Biochemist: The site on this target, an LprI family lysozyme inhibitor from Undibacterium, is a helical surface where small alanines lie among charged and polar side chains. How does a nanobody cover the nonpolar parts while accommodating the charges?

The target sequence is: MKSVHIAILALFYTLATTAAQAEIVCANINTPQEEARCMAGEVDKANKKLSSYLQAAKSRLQQEDDNKLDLDATQRAWENYRSAHCDDVYTYWASGSIRYRQSAQCQLDLTLTRTRDVWQAYLTFADSTPALLPAP

The starting nanobody is: QVQLQESGGGLVQPGGSLRLSCAASGSISKFFQVGWYRQPPGKQREWVATIYRYGPNLYADSVKGRFAISRDNAKNTVYLQMNDLKPEDTAVYYCNAAEDDVESWGQGTQVTVSS

In silico complex, binder last:
């Protein structure tokens, strides 16, 4: 009886610890400048991941005989939206160092959401066929 | 290997403006960050401003509100707009571009703010 309870508790600890660590980005940084650099690195990683998912989507669409999609045009429109919106977030927070984090968080969140949208639209299948890339 | 060339330095009176340029021999957009640094007479090089490939621009407290960093990827050039210049802004200004372990420095451009 004691060994079964220990195993259940260990499982819960593992799941909780993993989830909590995945949500803490650029925490425990003492200066706004160092936080902004850390956030810029996270945004850069998210953009590289988006680029790889877009490339996979383009490759899949090139295999279809009558593809008329222009994903580059869509991506340019989305990039213009991200820039405009996150500039508004920067301006909205007006004075103080928090506006740097808020603007970078805006870019990160929009980029992660865009990656998920690209994946769901172009890298999954209507049936049980496995997706071409992992869910982001 | 990317080469960086600063230009736009010169002599200016206090309260004046200058725009520095950092022209790259290759694609500037391949670098995670591009920064401006300055070395005042008899002092160590100090950071001025940074522009990231993605993310907010950053400024040293001494120049915040007076200086603006910007980038033109089509021209492979990073700019530093310097407004309301003060004698303490007198320095050799350097640009630096960095990606992972690769770092490039320009040769510098002299800015002199005389009363």
């Amino acid at each position: 009886m004691k060994s079964v309870h220990i195993a259940i508790l260990a499982l819960f600890y593992t799941l909780a610890t993993t989830a909590a660590q995945a949500e803490i980005v650029c925490a425990n940084i003492n200066t706004p400048q160092e936080e902004a650099r850390c956030m810029a690195g996270e945004v850069d990683k998210a953009n590289k991941k988006l680029s790889s998912y877009l490339q996979a989507a383009k490759s899949r669409l090139q295999q279809e005989d009558d593809n008329k999609l222009d994903l580059d045009a869509t991506q340019r429109a989305w990039e213009n939206y991200r820039s405009a919106h996150c500039d508004d977030v920067y301006t909205y927070w007006a004075s103080g160092s928090i506006r740097y984090r808020q603007s970078a968080q805006c870019q990160l969140d929009l980029t992660l959401t865009r990656t998920r949208d690209v994946w769901q639209a172009y890298l999954t299948f209507a049936d049980s066929t496995p997706a071409l890339l992992p869910a982001p | 290997q990317v080469q960086l060339q600063e230009s736009g330095g010169g002599l200016v009176q206090p309260g004046g403006s200058l725009r520095l340029s950092c022209a790259a021999s290759g694609s500037i957009s391949k670098f995670f960050q591009v920064g401006w640094y300055r070395q005042p007479p008899g002092k160590q090089r100090e950071w001025v401003a940074t522009i990231y490939r993605y993310g907010p621009n950053l400024y040293a407290d001494s120049v915040k509100g007076r200086f603006a960093i910007s980038r033109d990827n089509a021209k492979n050039t990073v700019y530093l707009q310097m407004n309301d210049l003060k004698p303490e802004d007198t320095a050799v200004y350097y640009c630096n571009a960095a990606e992972d372990d690769v770092e490039s420095w320009g040769q510098g451009t002299q800015v002199t703010v005389s009363s």

Structural biologist: We can compare each variant with the best design so far, the reference. All structures and binding outcomes here are computer predictions, not measurements. Numbering runs sequentially along each chain, without an antibody scheme.

Biochemist: If we change the binder's leucine 58 to methionine, in CDR2, would you call the result a stronger or weaker binder?

Structural biologist: Stronger, by prediction, so it becomes the reference. Both side chains rest against target Ala36 and Tyr100, while binder Pro56 gains contact with target Tyr90. The flexible, unbranched methionine may let the loop settle more comfortably.

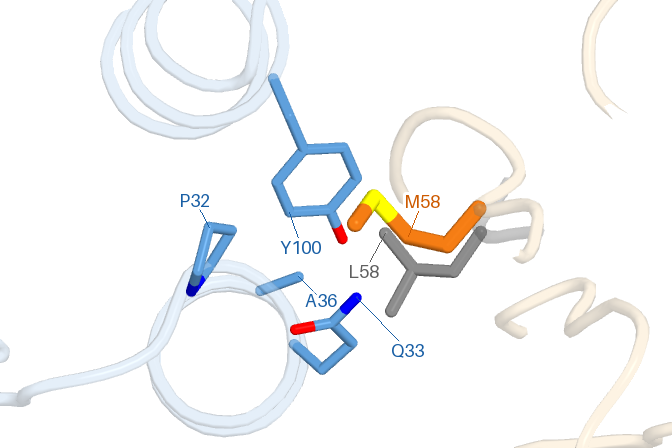
Leucine 58 to methionine near target Pro32, Gln33, Ala36 and Tyr100, with the old side chain gray, the new one orange and target residues blue. Throughout, dashed lines are the polar contacts of just the one model drawn; the text goes by what most predictions agree on, which may be fewer bonds.

Biochemist: Could changing methionine 58 to arginine give the binder a tighter hold?

Structural biologist: No, a far looser predicted hold, and Met58 stays. Where methionine lies against target Ala36 and Tyr100, the arginine variant has no reliable placement at all. A bulky, charged group is probably costly to bury there.

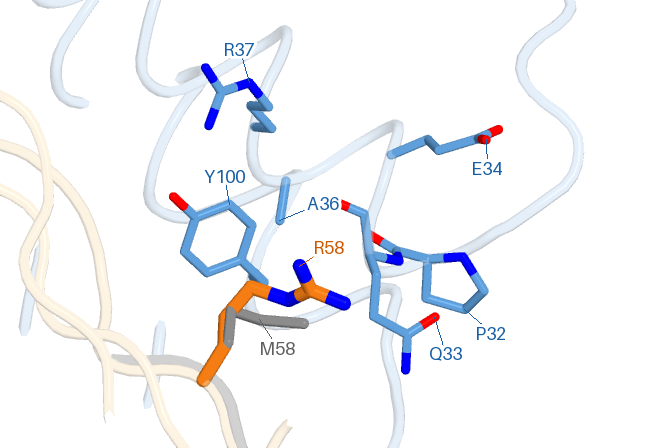
Methionine 58 to arginine, overlaid on the reference pose, near target Glu34, Ala36, Arg37 and Tyr100.

Biochemist: In CDR1, does changing phenylalanine 32 to serine and glutamine 33 to serine weaken or strengthen the association?

Structural biologist: It strengthens the modelled association, and both serines carry forward. Binder Phe32 covers target Arg37, Ala40, Gly41 and Asp44, whereas Ser32 keeps only Ala40 and Asp44. Binder Ser33 just grazes target Arg37, giving up the glutamine's hydrogen bond.

Elsewhere, the binder's framework Tyr37 gains a hydrogen bond to target Gln33, and binder Arg53 is no longer near the like charge of target Lys48. Smaller side chains may let the binder reseat, though neither change can be credited alone.

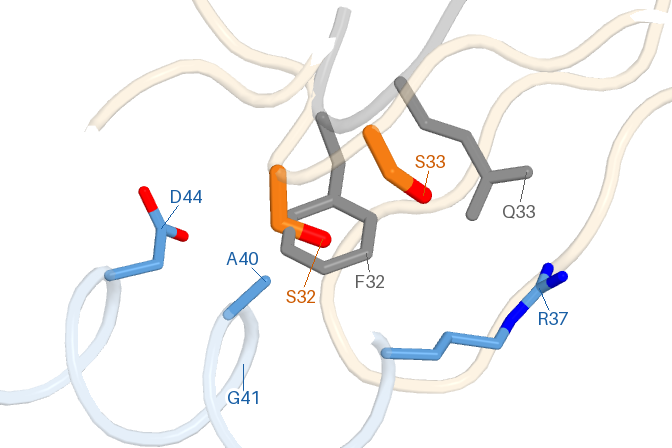
Phenylalanine 32 and glutamine 33 to serines, near target Arg37, Ala40, Gly41 and Asp44.

Biochemist: Assume we change glycine 55 to leucine in CDR2. Is binding predicted to drop?

Structural biologist: No, it's predicted to rise sharply, making this the reference. Glycine hardly reaches target Gln107, but leucine nestles against target Ala40 and Ala104. Binder Tyr54 also gains a backbone hydrogen bond to that Gln107. Alanines leave shallow nonpolar spaces on helices, and leucine plausibly fills one.

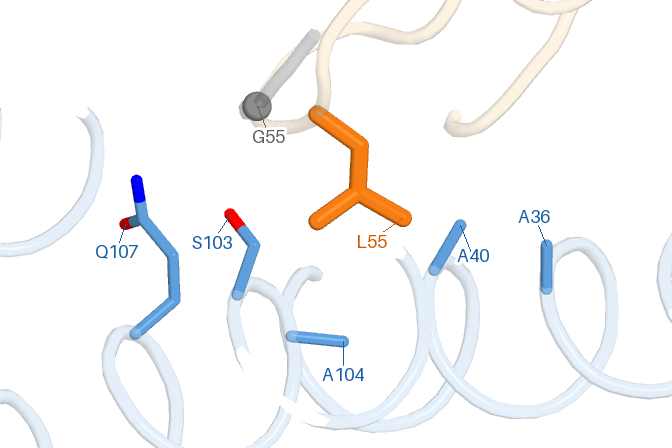
Glycine 55 to leucine, near target Ala40, Ala104 and Gln107.

Biochemist: With leucine 55 to lysine, would you call the binder stronger or weaker?

Structural biologist: Far weaker in the prediction, so we keep Leu55. No dependable bound arrangement emerges. Target Ala40 and Ala104 suit leucine's hydrocarbon, but presumably offer nothing to repay stripping water from lysine's charge.

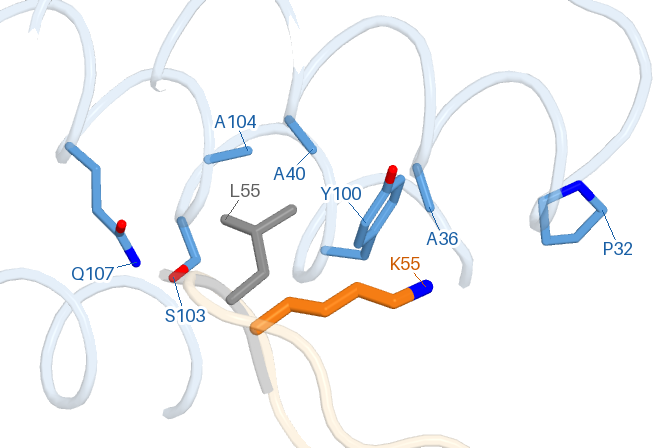
Leucine 55 to lysine, near target Ala36, Ala40 and Ala104.

Biochemist: Take tyrosine 52 to phenylalanine and asparagine 57 to aspartate in CDR2, with alanine 98 to aspartate and glutamate 99 to leucine in CDR3. Could they tighten the hold?

Structural biologist: Yes, the computed hold is tighter, and all four enter the reference. Binder Phe52 keeps tyrosine's contacts with target Ala36 and Ala40 and adds Arg37. Binder Asp57 preserves a backbone hydrogen bond to target Tyr100. Binder Asp98 forms a salt bridge with target Arg37, which alanine scarcely reaches, while Leu99 gives up a bridge to target Lys48 and finds no lasting partner. Binder Tyr37 gains a hydrogen bond to target Glu34.

The new salt bridge is an appealing explanation, but its contribution isn't isolated.

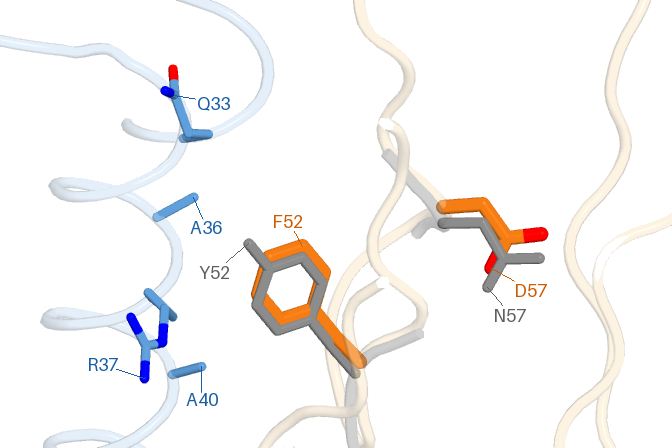
Tyrosine 52 to phenylalanine and asparagine 57 to aspartate, with target Gln33, Ala36, Arg37 and Ala40.

Biochemist: Does the leucine 55 to valine variant weaken or strengthen the association?

Structural biologist: It weakens the predicted association, so the reference stands. Leucine spans target Ala40 and Ala104, whereas valine meets Ser103 and Ala104. Being a carbon smaller, it may fill the space less completely.

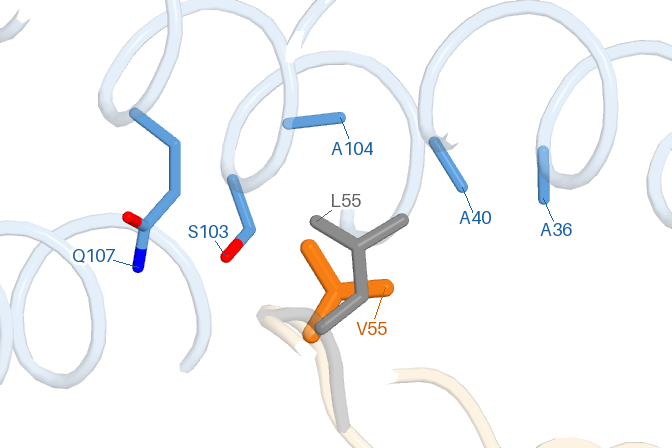
Leucine 55 to valine, near target Ala40, Ser103 and Ala104.

Biochemist: Suppose we change aspartate 101 to glycine in CDR3. Is binding predicted to drop?

Structural biologist: No, it's predicted to stay about level, and the reference keeps Asp101. Its salt bridge to target Lys45 disappears, and glycine makes no persistent contact. Exposed ion pairs often add little because water solvates the separated charges well, which may apply here.

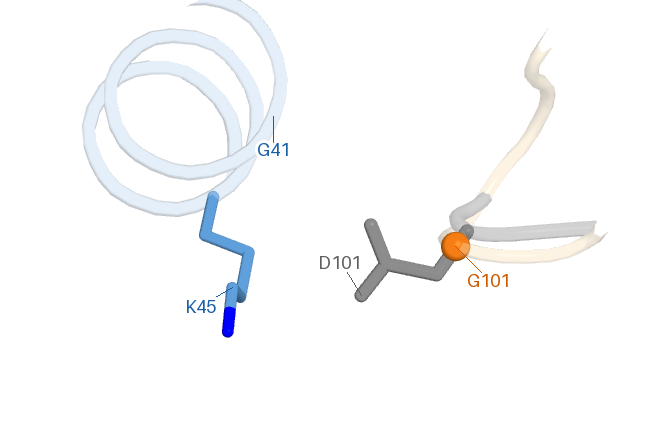
Aspartate 101 to glycine, near target Gly41 and Lys45.

Biochemist: Would changing leucine 55 to phenylalanine make a stronger or weaker binder?

Structural biologist: A weaker one, as modelled, so Leu55 remains. The ring keeps target Ala40 and Ala104 and adds Met39 and Tyr100. Binder Tyr54 gains hydrogen bonds to target Asp44 and Asn47, although binder Ser32 loses that Asp44. These contacts don't explain the decline; perhaps the ring fits awkwardly.

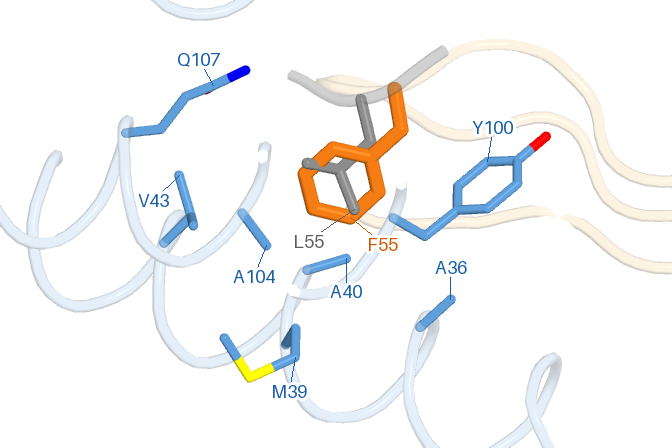
Leucine 55 to phenylalanine, near target Met39, Ala40, Tyr100 and Ala104.

Biochemist: Could changing aspartate 100 to serine, in CDR3, give a tighter hold?

Structural biologist: No, the expected hold stays similar, and the reference is unchanged. Aspartate pairs with target Lys48 but also sits near the negative target Asp44. Serine simply hydrogen bonds to that lysine, so losing an attraction and a repulsion may roughly cancel.

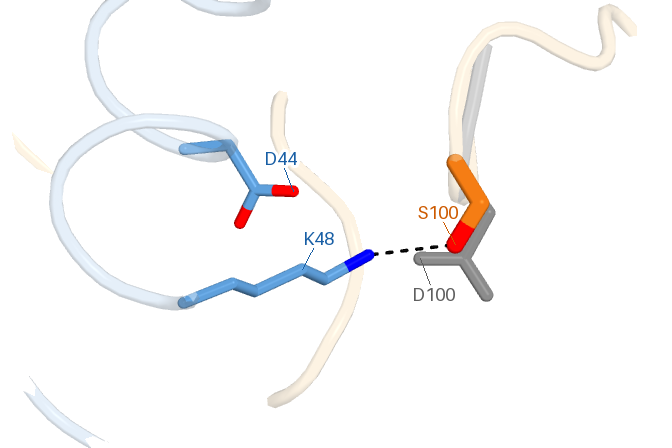
Aspartate 100 to serine, near target Asp44 and Lys48.

Biochemist: Does changing aspartate 57 to isoleucine in CDR2 weaken or strengthen the association?

Structural biologist: Neither, in the prediction, so Asp57 stays. Both residues hydrogen bond to target Tyr100 through the backbone, which probably explains why such different side chains are tolerated.

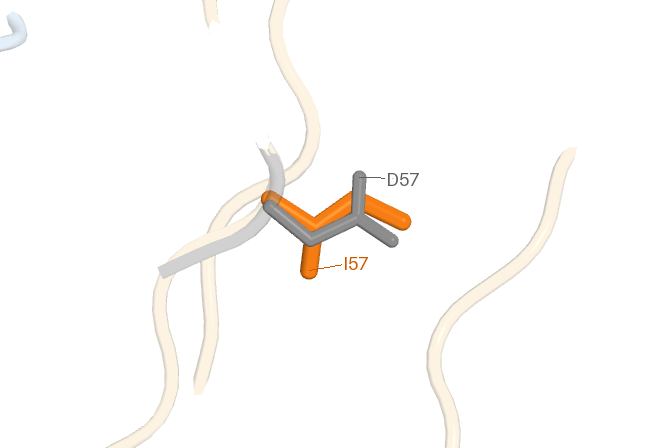
Aspartate 57 to isoleucine, with no target residue close enough to be drawn.

Biochemist: Assume we change leucine 55 to isoleucine. Is binding predicted to drop?

Structural biologist: No, it's predicted to stay about level, and we retain leucine. Isoleucine keeps target Ala104 but loses Ala40, while binder Tyr54 gains packing against target Gln107. Valine also loses that Ala40 and fares worse, so aliphatic bulk of leucine's size may matter more than that particular contact.

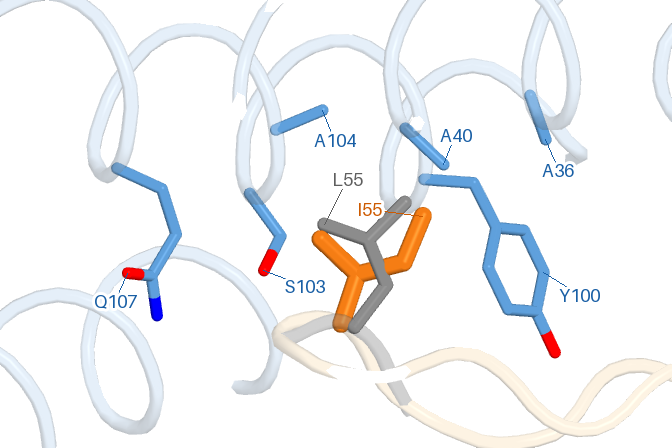
Leucine 55 to isoleucine, near target Ala40, Ala104 and Gln107.

Biochemist: If we change phenylalanine 52 to isoleucine, is the binder stronger or weaker?

Structural biologist: Weaker, by prediction, so Phe52 stays. Isoleucine reaches target Ala36 and Arg37 but misses Ala40, and binder Leu55 loses that alanine too. Binder Ser32 and Tyr54 also shed packing contacts, although new hydrogen bonds form to target Arg37 and Asp44. The flat ring may both cover the helix and help position its neighbours.

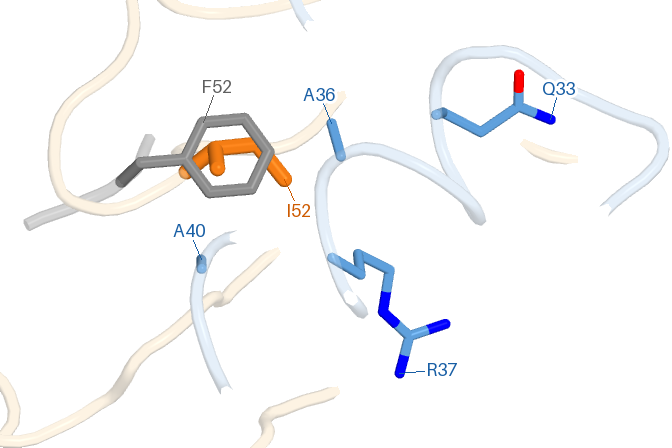
Phenylalanine 52 to isoleucine, near target Ala36, Arg37 and Ala40.

Biochemist: Could changing leucine 55 to glutamate, together with aspartate 100 to tyrosine, tighten the hold?

Structural biologist: No, the modelled hold is looser, and neither is kept. Glutamate touches target Ala104 and hydrogen bonds to its backbone, but loses Ala40. The new tyrosine leans against target Lys48, replacing the salt bridge and removing the repulsion with target Asp44. I suspect the charge beside the alanines, as with lysine, but the two changes can't be separated.

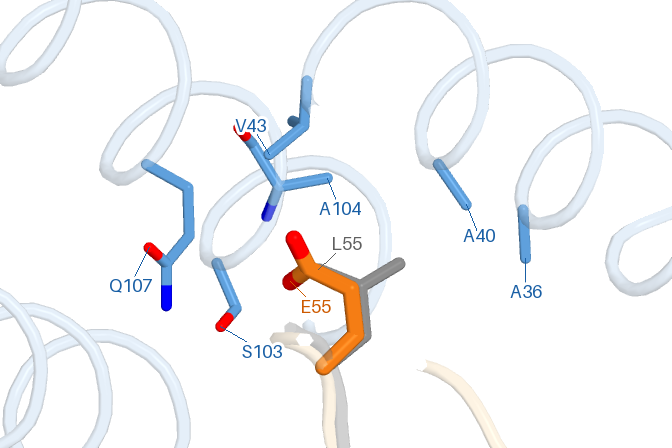
Leucine 55 to glutamate, near target Ala40, Ser103 and Ala104.

Biochemist: Does the methionine 58 to threonine variant weaken or strengthen the association?

Structural biologist: It greatly weakens the computed association, so Met58 remains. In the current reference, methionine reaches target Pro32, Gln33 and Tyr100. Threonine retains only Tyr100, and binder Tyr37 loses its hydrogen bond to target Glu34. A short, polar branch apparently cannot span this patch.

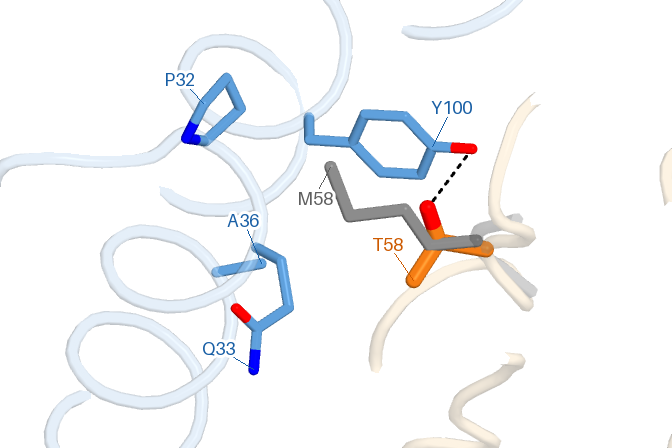
Methionine 58 to threonine, near target Pro32, Gln33, Ala36 and Tyr100.

Biochemist: Suppose we change phenylalanine 52 to methionine and tyrosine 54 to phenylalanine, both in CDR2. Is binding predicted to drop?

Structural biologist: Yes, it's predicted to drop, and neither carries forward. Binder Met52 keeps target Ala36 and Ala40 but trades Arg37 for Tyr100, and binder Asn96 loses its hydrogen bond to that arginine. Binder Phe54 preserves tyrosine's packing against target Val43 and Asn47 and its backbone bond to Gln107. That points tentatively to losing the ring at position 52.

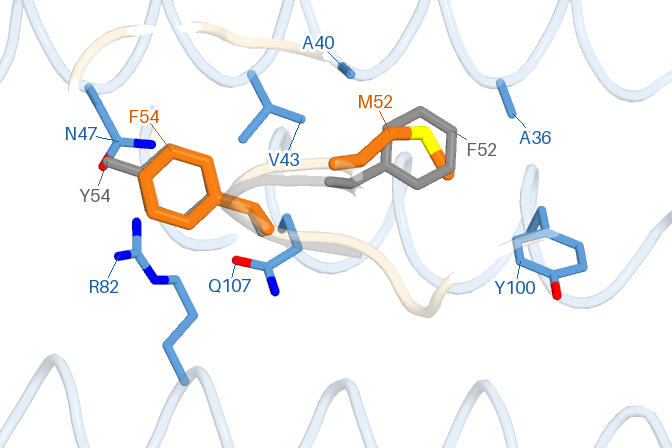
Phenylalanine 52 to methionine and tyrosine 54 to phenylalanine, near target Ala36, Ala40, Val43 and Asn47.

Biochemist: Which design comes out best overall?

Structural biologist: The one carrying Ser32, Ser33, Phe52, Leu55, Asp57, Met58, Asp98 and Leu99. Its predicted binding is far better than the starting nanobody's, and its interface is modelled with confidence.

Its sequence is: QVQLQESGGGLVQPGGSLRLSCAASGSISKFSSVGWYRQPPGKQREWVATIFRYLPDMYADSVKGRFAISRDNAKNTVYLQMNDLKPEDTAVYYCNADLDDVESWGQGTQVTVSS

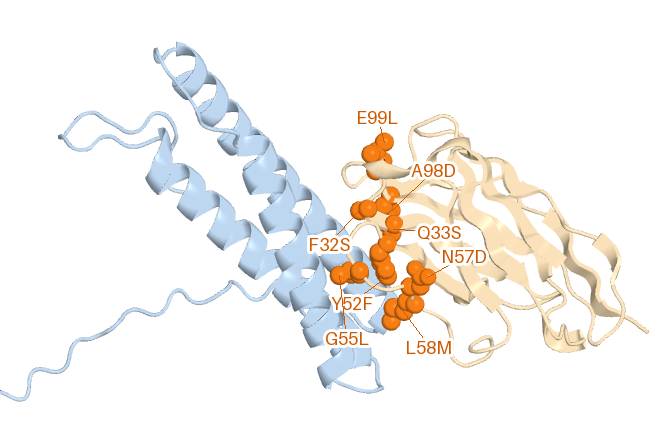
The whole final complex, with the target pale blue, the binder pale orange and side chains that differ from the start as orange spheres.

Biochemist: So what does this target want from a binder?

Structural biologist: The predictions favor a nonpolar CDR2 fitted to its helices. That means an aromatic ring at binder position 52 over target Ala36, Arg37 and Ala40; leucine or isoleucine at 55 against target Ala104; and methionine at 58 reaching target Pro32, Gln33 and Tyr100. Serines at binder positions 32 and 33, and an aspartate at 98 facing target Arg37, are also favored, though only as parts of combined changes.

Binder position 57, which bonds through its backbone, tolerates the substitution tried, as do 100 and 101 individually, opposite the target's lysines. What the predictions discourage is charge at binder positions 55 or 58, too little bulk at either, a large ring at 55, or giving up the ring at 52.